# Side-chain preferences of a minibinder against a bacterial collagen-like protein

The starting design was a 67-residue minibinder that laid two helices across surface loops of its target, a bacterial collagen-like protein. All structures and binding outcomes here were computed, and none was tested by experiment.

Target sequence: MAGPPGAAGPQGPQGEPGPAGAQGIQGPIGPQGLPGGVLAFADFYALMPPNNAVPVAPGSDVDFPNDGPNGGAQIFRTGADTFNLSAIGVYQVLFQVGVDEAGQLVLTLNSGAGATELAYTVVGRATGTSQIVGLALVQTSVVNSILTVRNPASEPTALTITPLAGGTESVSAHLVITRLA

Starting design: SEKDKQLLKIMKRVYKRVQRRLKRFQRQLKANPGDKVAAKKIAILEEWLVILKEHMEKQEAKIARQQ

This is the structural model for those sequences.
């Protein structure tokens, strides 16, 4: 599922081509084509029950303590609710979380000086038991940035992750992260 | 801390809500013993209550150590 590795940095280990023979000096190689896929990806999930049995208070993060498919080794879980984005890059982040209350979720990013809520990523819903779904691009500026999905600190209400969104199986919540650049 | 006590209060509120939902499904199953959906939801809610109770006990102990 991972595309070919993105173009690595400038060539280092390859020696220079030897001198061409006199005939047919080939023109310079054209620019390398764009990578044919994503650089890394991971799916993290929760099943309710048993995950997220404790309500998510304002300022607290949603758990996705289980690992689904992944590739590229640049996106990995460091705790039940913390996710390492190891390379400096641009990441597509998708989450889907079923909750009982009206409310909001936001992405946070910790670049070494503490987590910051990324205001442009806030999504929410007004009523009823249903899903909160968020999709955003996140650009990182330091290696090993830590991402979370947070009930914004300013919200008045804890969020209850609910197994009662329909059906008879544990209800899943997902966090899918894909490195695009 | 005050945030620890607030979290415990929230857990207790959710615990009561889940108990009410469990009783509702138990009544549904009694009225229709073949209701497989109600039976499964009872099992889900019973598991949730066990887990939430464990967390509440840990939280109570945490608060007690702060006094």
């Amino acid at each position: 599922m991972a595309g070919p590795p993105g173009a690595a940095g400038p060539q280092g280990p390859q020696g220079e081509p030897g001198p061409a023979g006199a005939q047919g000096i080939q023109g310079p190689i054209g620019p390398q084509g764009l990578p044919g896929g994503v650089l890394a990806f991971a799916d993290f999930y929760a099943l309710m029950p048993p995950n997220n049995a404790v309500p998510v208070a304002p300022g607290s993060d949603v758990d996705f303590p289980n690992d689904g498919p992944n590739g590229g080794a640049q996106i990995f879980r460091t705790g039940a609710d913390t996710f390492n984005l190891s390379a400096i890059g641009v990441y597509q982040v998708l989450f889907q979380v079923g909750v009982d209350e009206a409310g909001q979720l936001v992405l946070t990013l910790n670049s070494g000086a503490g987590a910051t809520e990324l205001a442009y990523t806030v999504v929410g819903r007004a009523t009823g038991t249903s899903q909160i779904v968020g999709l955003a691009l996140v650009q990182t500026s330091v290696v090993n940035s830590i991402l979370t999905v947070r009930n914004p600190a300013s919200e008045p209400t804890a969020l209850t992750i609910t197994p009662l969104a329909g059906g008879t199986e544990s209800v899943s919540a997902h966090l899918v992260i894909t490195r695009l650049a | 801390s005050e945030k620890d006590k607030q979290l415990l209060k929230i857990m207790k509120r959710v615990y009561k809500r889940v108990q009410r939902r469990l009783k509702r499904f138990q009544r549904q199953l009694k009225a229709n013993p073949g209701d497989k959906v109600a039976a499964k939801k009872i099992a889900i809610l019973e598991e949730w209550l066990v887990i939430l109770k464990e967390h509440m006990e840990k939280q109570e102990a945490k608060i007690a150590r702060q006094q």

On binder helix 1, I10, M11 and V14 covered target V54, P55 and A158, while R17 and R21 met the target's acidic patch of D100 and E101. Helix 2 stretched from target T168 to V54, with binder W48 midway, against target M48, A53, T160 and P163. Every edit below was to the binder, and each variant was built on and compared with the running best, initially this design.

## The acidic patch and neighboring loops

The first variant was R17L/L45R. R17 had formed salt bridges with target D100 and E101 and a hydrogen bond with T160, and L45 had rested on target L164. Applied to this binder, the pair was predicted to be highly detrimental to binding. No reliable pose emerged. Leucine cannot replace arginine's polar bonds, and arginine probably suited L164 poorly, but the two effects were not separated.

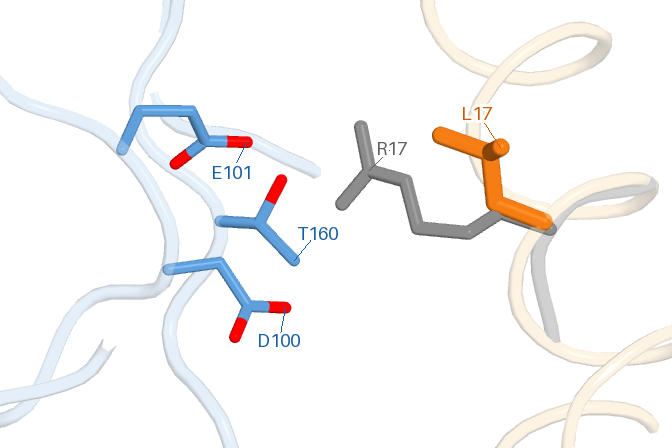
R17L overlaid on the earlier pose near target D100, E101 and T160, with the old side chain gray, the new one orange and target residues blue. Throughout, dashed lines are the polar contacts of just the one model drawn; the text follows the consensus of the predictions, so the two can differ.

V14M/W48V replaced a valine that touched target P55 and the central tryptophan, which hydrogen-bonded to the target A53 backbone. When it was modeled, the complex was destabilized. V48 reached only target P50 and A53, M14 grazed target A53 and T160, and the binder shifted, with R17 losing target E101 and T160. Valine may have been too small to fill the tryptophan's space, although M14 could also have contributed.

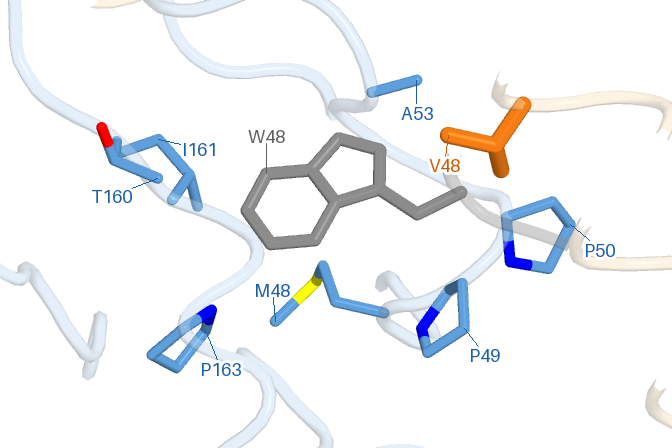
W48V among target M48, P50, A53, T160 and P163.

K40S shortened a lysine that lay against target T168. Once it was made, the predicted interaction stayed about as in the running best, and the edit was not kept. S40 still touched T168 and hydrogen-bonded to its backbone, while binder K41 bonded to the target G167 backbone. Such peripheral bonds may gain little over bonds to water.

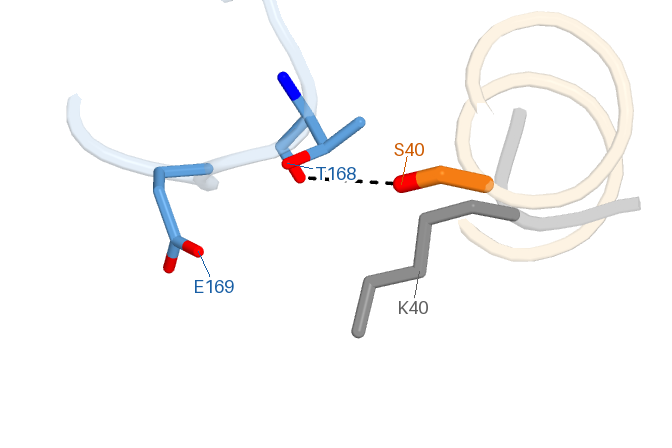
K40S beside target T168 and E169.

W48I changed only the tryptophan that spanned target M48, A53, T160 and P163. Its key effect was to weaken the predicted interaction. I48 retained just P163, and binder R17 lost its salt bridge with target D100. Hydrophobicity alone seemed insufficient here, as isoleucine has neither the breadth of the indole ring nor its hydrogen-bond donor.

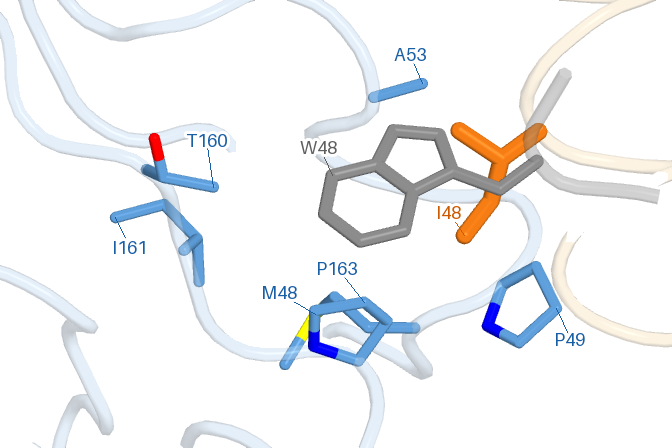
W48I among target M48, A53, T160 and P163.

R21E/L52R altered an arginine paired with target D100 and a leucine resting on target V54. These edits were predicted to be detrimental to binding. In a shifted pose, E21 lay on target L164, R52 bonded to the target A53 backbone, and binder R17 lost target E101 and T160. Repulsion from the acidic patch and lost nonpolar cover on V54 were both plausible causes.

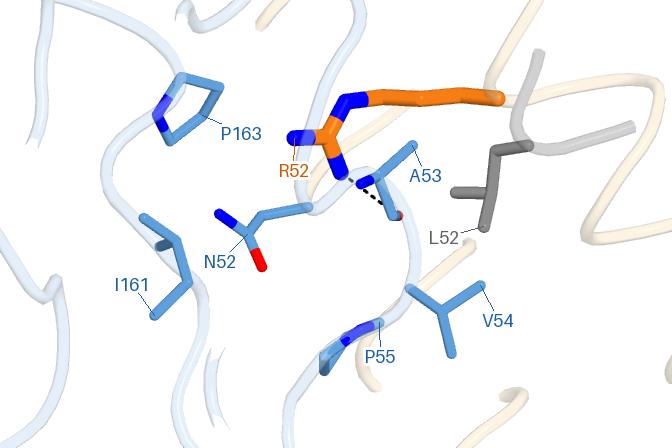
L52R near target N52, A53, V54 and P55.

## The flanks of helix 2

In K41T/L52K, the original lysine had touched target L164 and the leucine target V54. The modeled complex was strongly destabilized, and the binder could not be placed with confidence. A charge beside nonpolar V54 may have been unfavorable, but no contacts were available to confirm this.

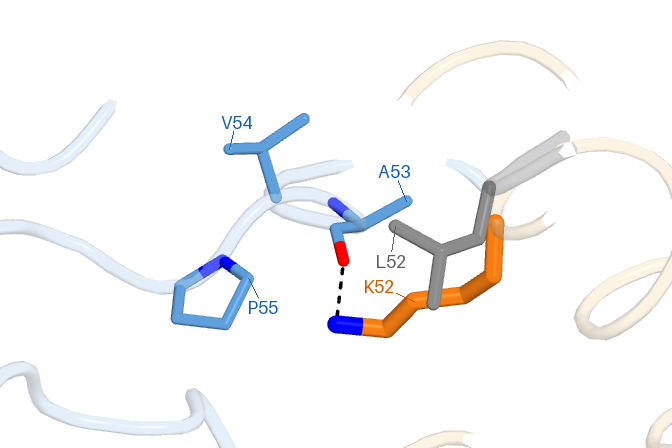
L52K near target A53, V54 and P55.

F25M/E47D changed a phenylalanine that only brushed target L164 and a glutamate that leaned on target P49. Once both edits were made, the predicted interaction was severely undermined. No dependable pose remained to explain why such conservative substitutions cost so much.

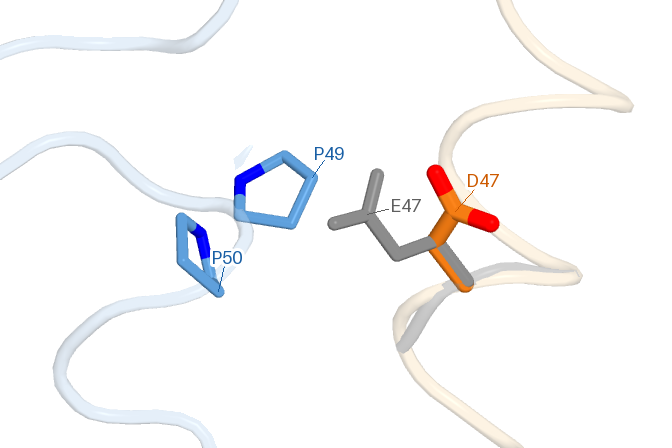
E47D overlaid on the earlier pose, beside target P49 and P50.

K40N/L52W replaced side chains that met target T168 and V54, respectively. The main result was a much weaker predicted interaction, with no well-defined pose. Because position 40 had tolerated serine, crowding by the bulky W52 was the likelier cause, though it was not tested alone.

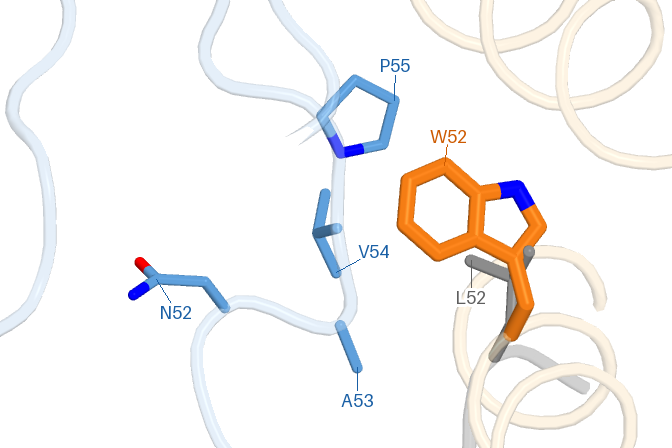
L52W near target N52, A53, V54 and P55.

Q6K/H55E combined an edit at a glutamine that had no lasting target contact with one at a histidine lying on target V54. The combination was predicted to be roughly neutral for binding and was not carried forward. E55 kept the V54 contact and K6 found no steady partner, consistent with a largely unchanged interface.

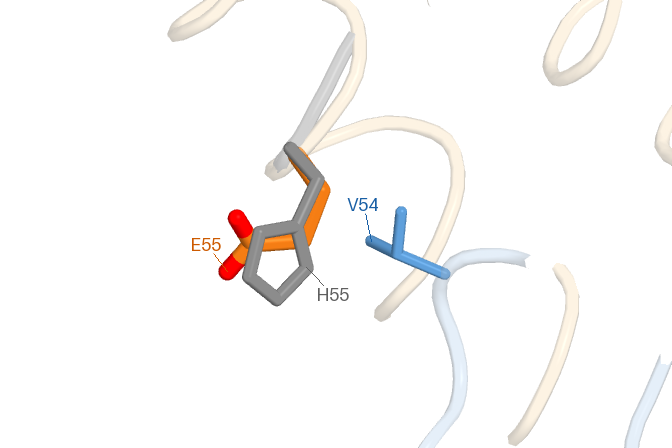
H55E beside target V54.

K40Q exchanged the lysine on target T168 for an uncharged amide. When it was modeled, the complex was essentially unaffected, and the starting design remained the running best. Q40 skimmed target T168 and E169, and binder I44 picked up target S170. The positive charge at position 40 appeared dispensable.

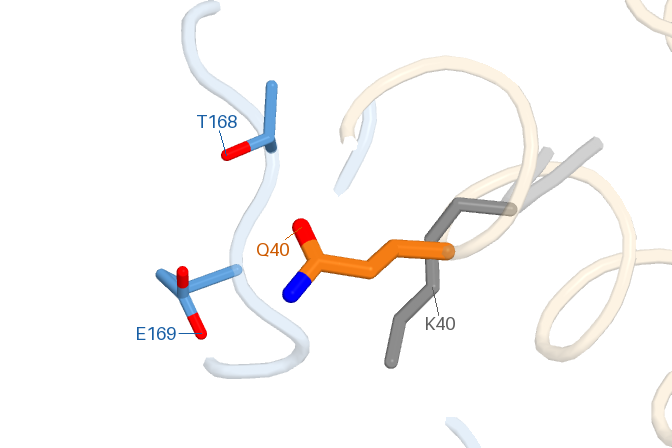
K40Q beside target T168 and E169.

## The edge around target V54 and P55

H55E was next made alone, at the histidine that touched target V54. With it in place, the predicted interaction was strengthened, and this variant became the running best. E55 stayed on V54, and binder L7 joined it there, perhaps improving nonpolar cover. The contacts did not explain why the same edit had brought no gain alongside Q6K.

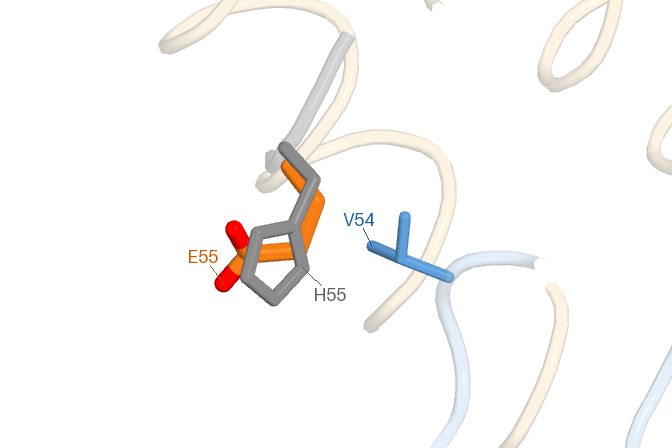
H55E next to target V54.

I10D/L52A removed an isoleucine on target P55 and A158 and the leucine on target V54. Its net effect was to strengthen the predicted interaction, and both edits joined H55E in the running best. D10 kept A158, while A52 scarcely reached target A53. Binder M11, V14 and V37 gained target P55, T160 and T168, respectively, although W48 lost its hydrogen bond and its contact with target T160. The new packing may have outweighed the losses, but neither edit could be credited alone.

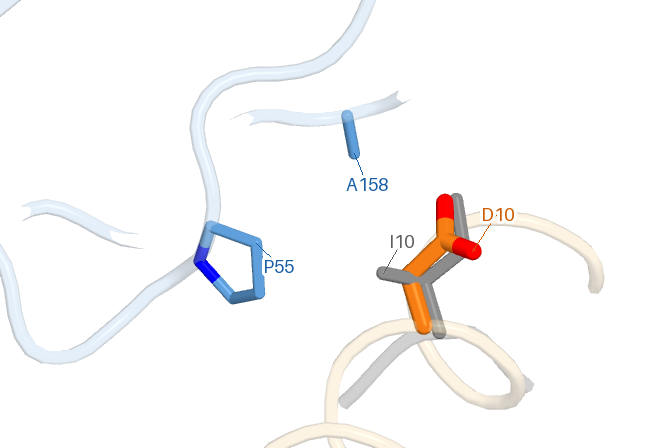
I10D beside target P55 and A158.

I51V/A52L trimmed an isoleucine on target P50 and A53 and restored leucine where alanine had grazed target A53. Applied to the running best, it was predicted to be beneficial for binding and was carried forward. V51 kept both partners, L52 regained target V54, and binder W48 recovered its bond to the target A53 backbone. Leucine's reach probably helped, while valine seemed sufficient at position 51.

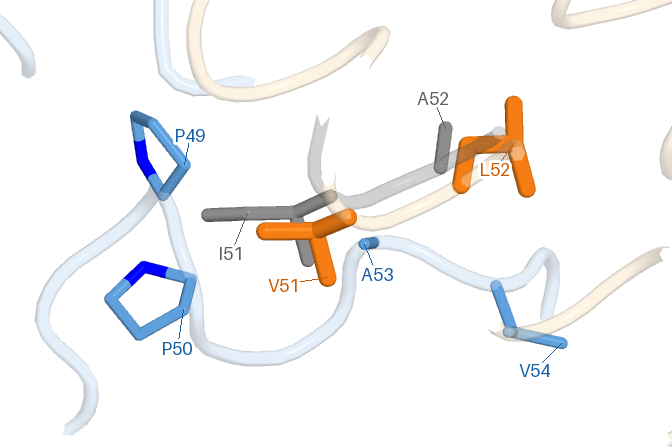
I51V/A52L against target P49, P50, A53 and V54.

L7G/L52A cut back two leucines that both rested on target V54. When it was modeled, the complex was destabilized. G7 had no persistent contact, A52 only brushed target A53, and binder W48 again lost its hydrogen bond. Since L52A had earlier been part of a favorable pair, the cost may have come from stripping both leucines at once, or from glycine loosening helix 1.

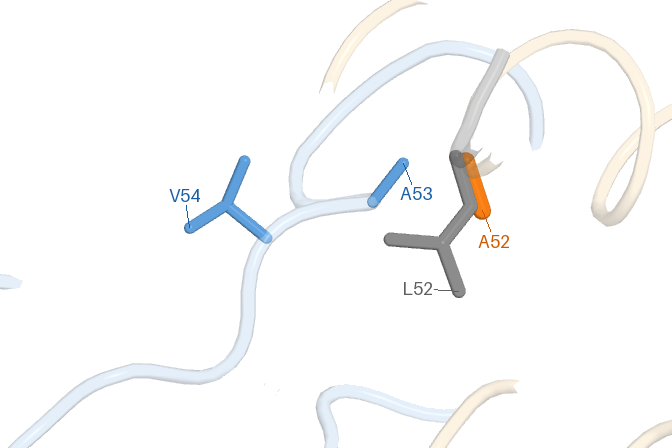
L52A beside target A53 and V54.

## The surface around target P49 and P163

V14Q/W48Y changed a valine on target P55 and T160 and the tryptophan, which now touched target P49, A53, T160, T162 and P163. Once these edits were made, the predicted interaction was greatly undermined. Q14 kept only T160, Y48 kept A53 and P163 without the hydrogen bond, and binder R21 lost target D100. Tyrosine seemed an incomplete substitute for the larger indole, though polar Q14 may have shared the blame.

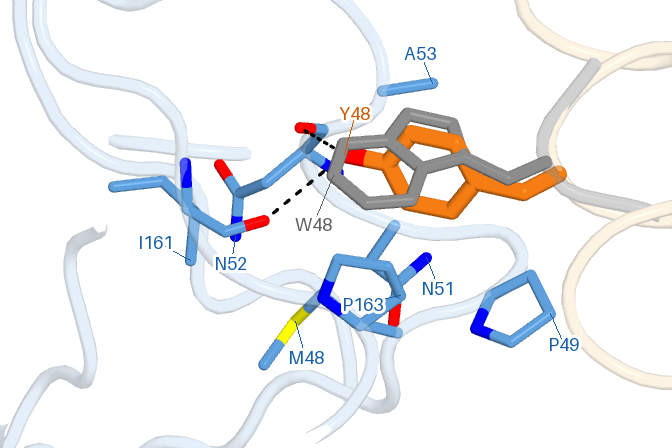
W48Y among target M48, P49, A53 and P163.

E47H/E55F replaced glutamates lying on target P49 and V54, respectively. The chief consequence was a far weaker predicted interaction. Both new side chains kept those partners, and only the contact of binder M11 with target P55 disappeared, so packing explained little. Removing two negative charges from a lysine- and arginine-rich binder may have mattered.

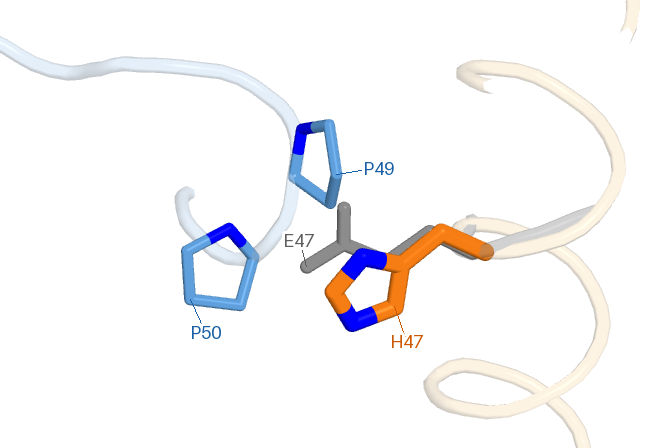
E47H beside target P49 and P50.

I44V/L45P edited an isoleucine on target P163, L164 and S170 and a leucine on target L164. The pair was predicted to be detrimental to binding. V44 kept the same partners, but P45 hardly met L164. Proline lacks a backbone NH and may have distorted helix 2, although its effect was not isolated.

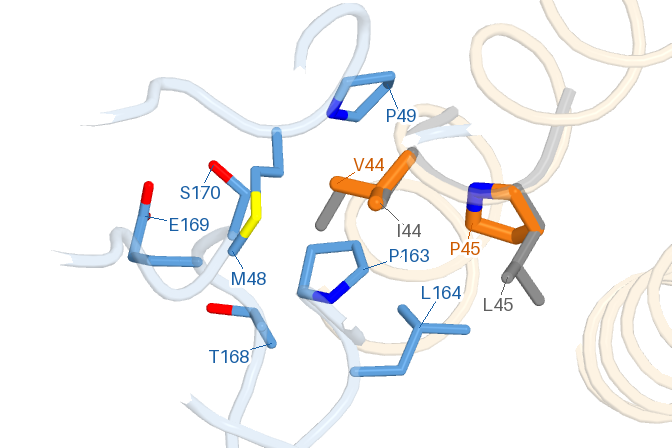
I44V/L45P near target P163, L164, T168 and S170.

## The interface as a whole

The overall best design carried I10D/I51V/H55E, with leucine back at position 52. It had a confidently modeled interface and was predicted to bind far better than the start.

Final design: SEKDKQLLKDMKRVYKRVQRRLKRFQRQLKANPGDKVAAKKIAILEEWLVVLKEEMEKQEAKIARQQ

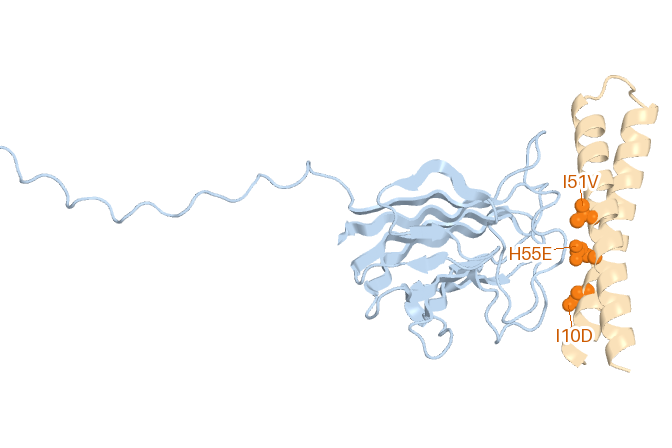
The final complex, with the target pale blue, the binder pale orange and the side chains of I10D/I51V/H55E as orange spheres.

The predictions favored a binder centered on tryptophan at position 48, broad enough to span target A53 and P163, with arginines at 17 and 21 facing the target's acidic patch. Nonpolar L7, M11, V14 and L52 covered target V54 and P55, binder I44 and L45 covered target P163 and L164, and a small branched residue at 51 sufficed against target P50 and A53. Acidic side chains suited binder positions 10, 47 and 55, although only E55 was tested alone. Position 40 accepted serine or glutamine without benefit.

The predictions disfavored smaller side chains at position 48. On the evidence of paired edits, they also argued against removing either arginine, placing a positive charge or a bulky ring at 52, replacing the glutamates at 47 and 55, and introducing glycine or proline into the contacting helices.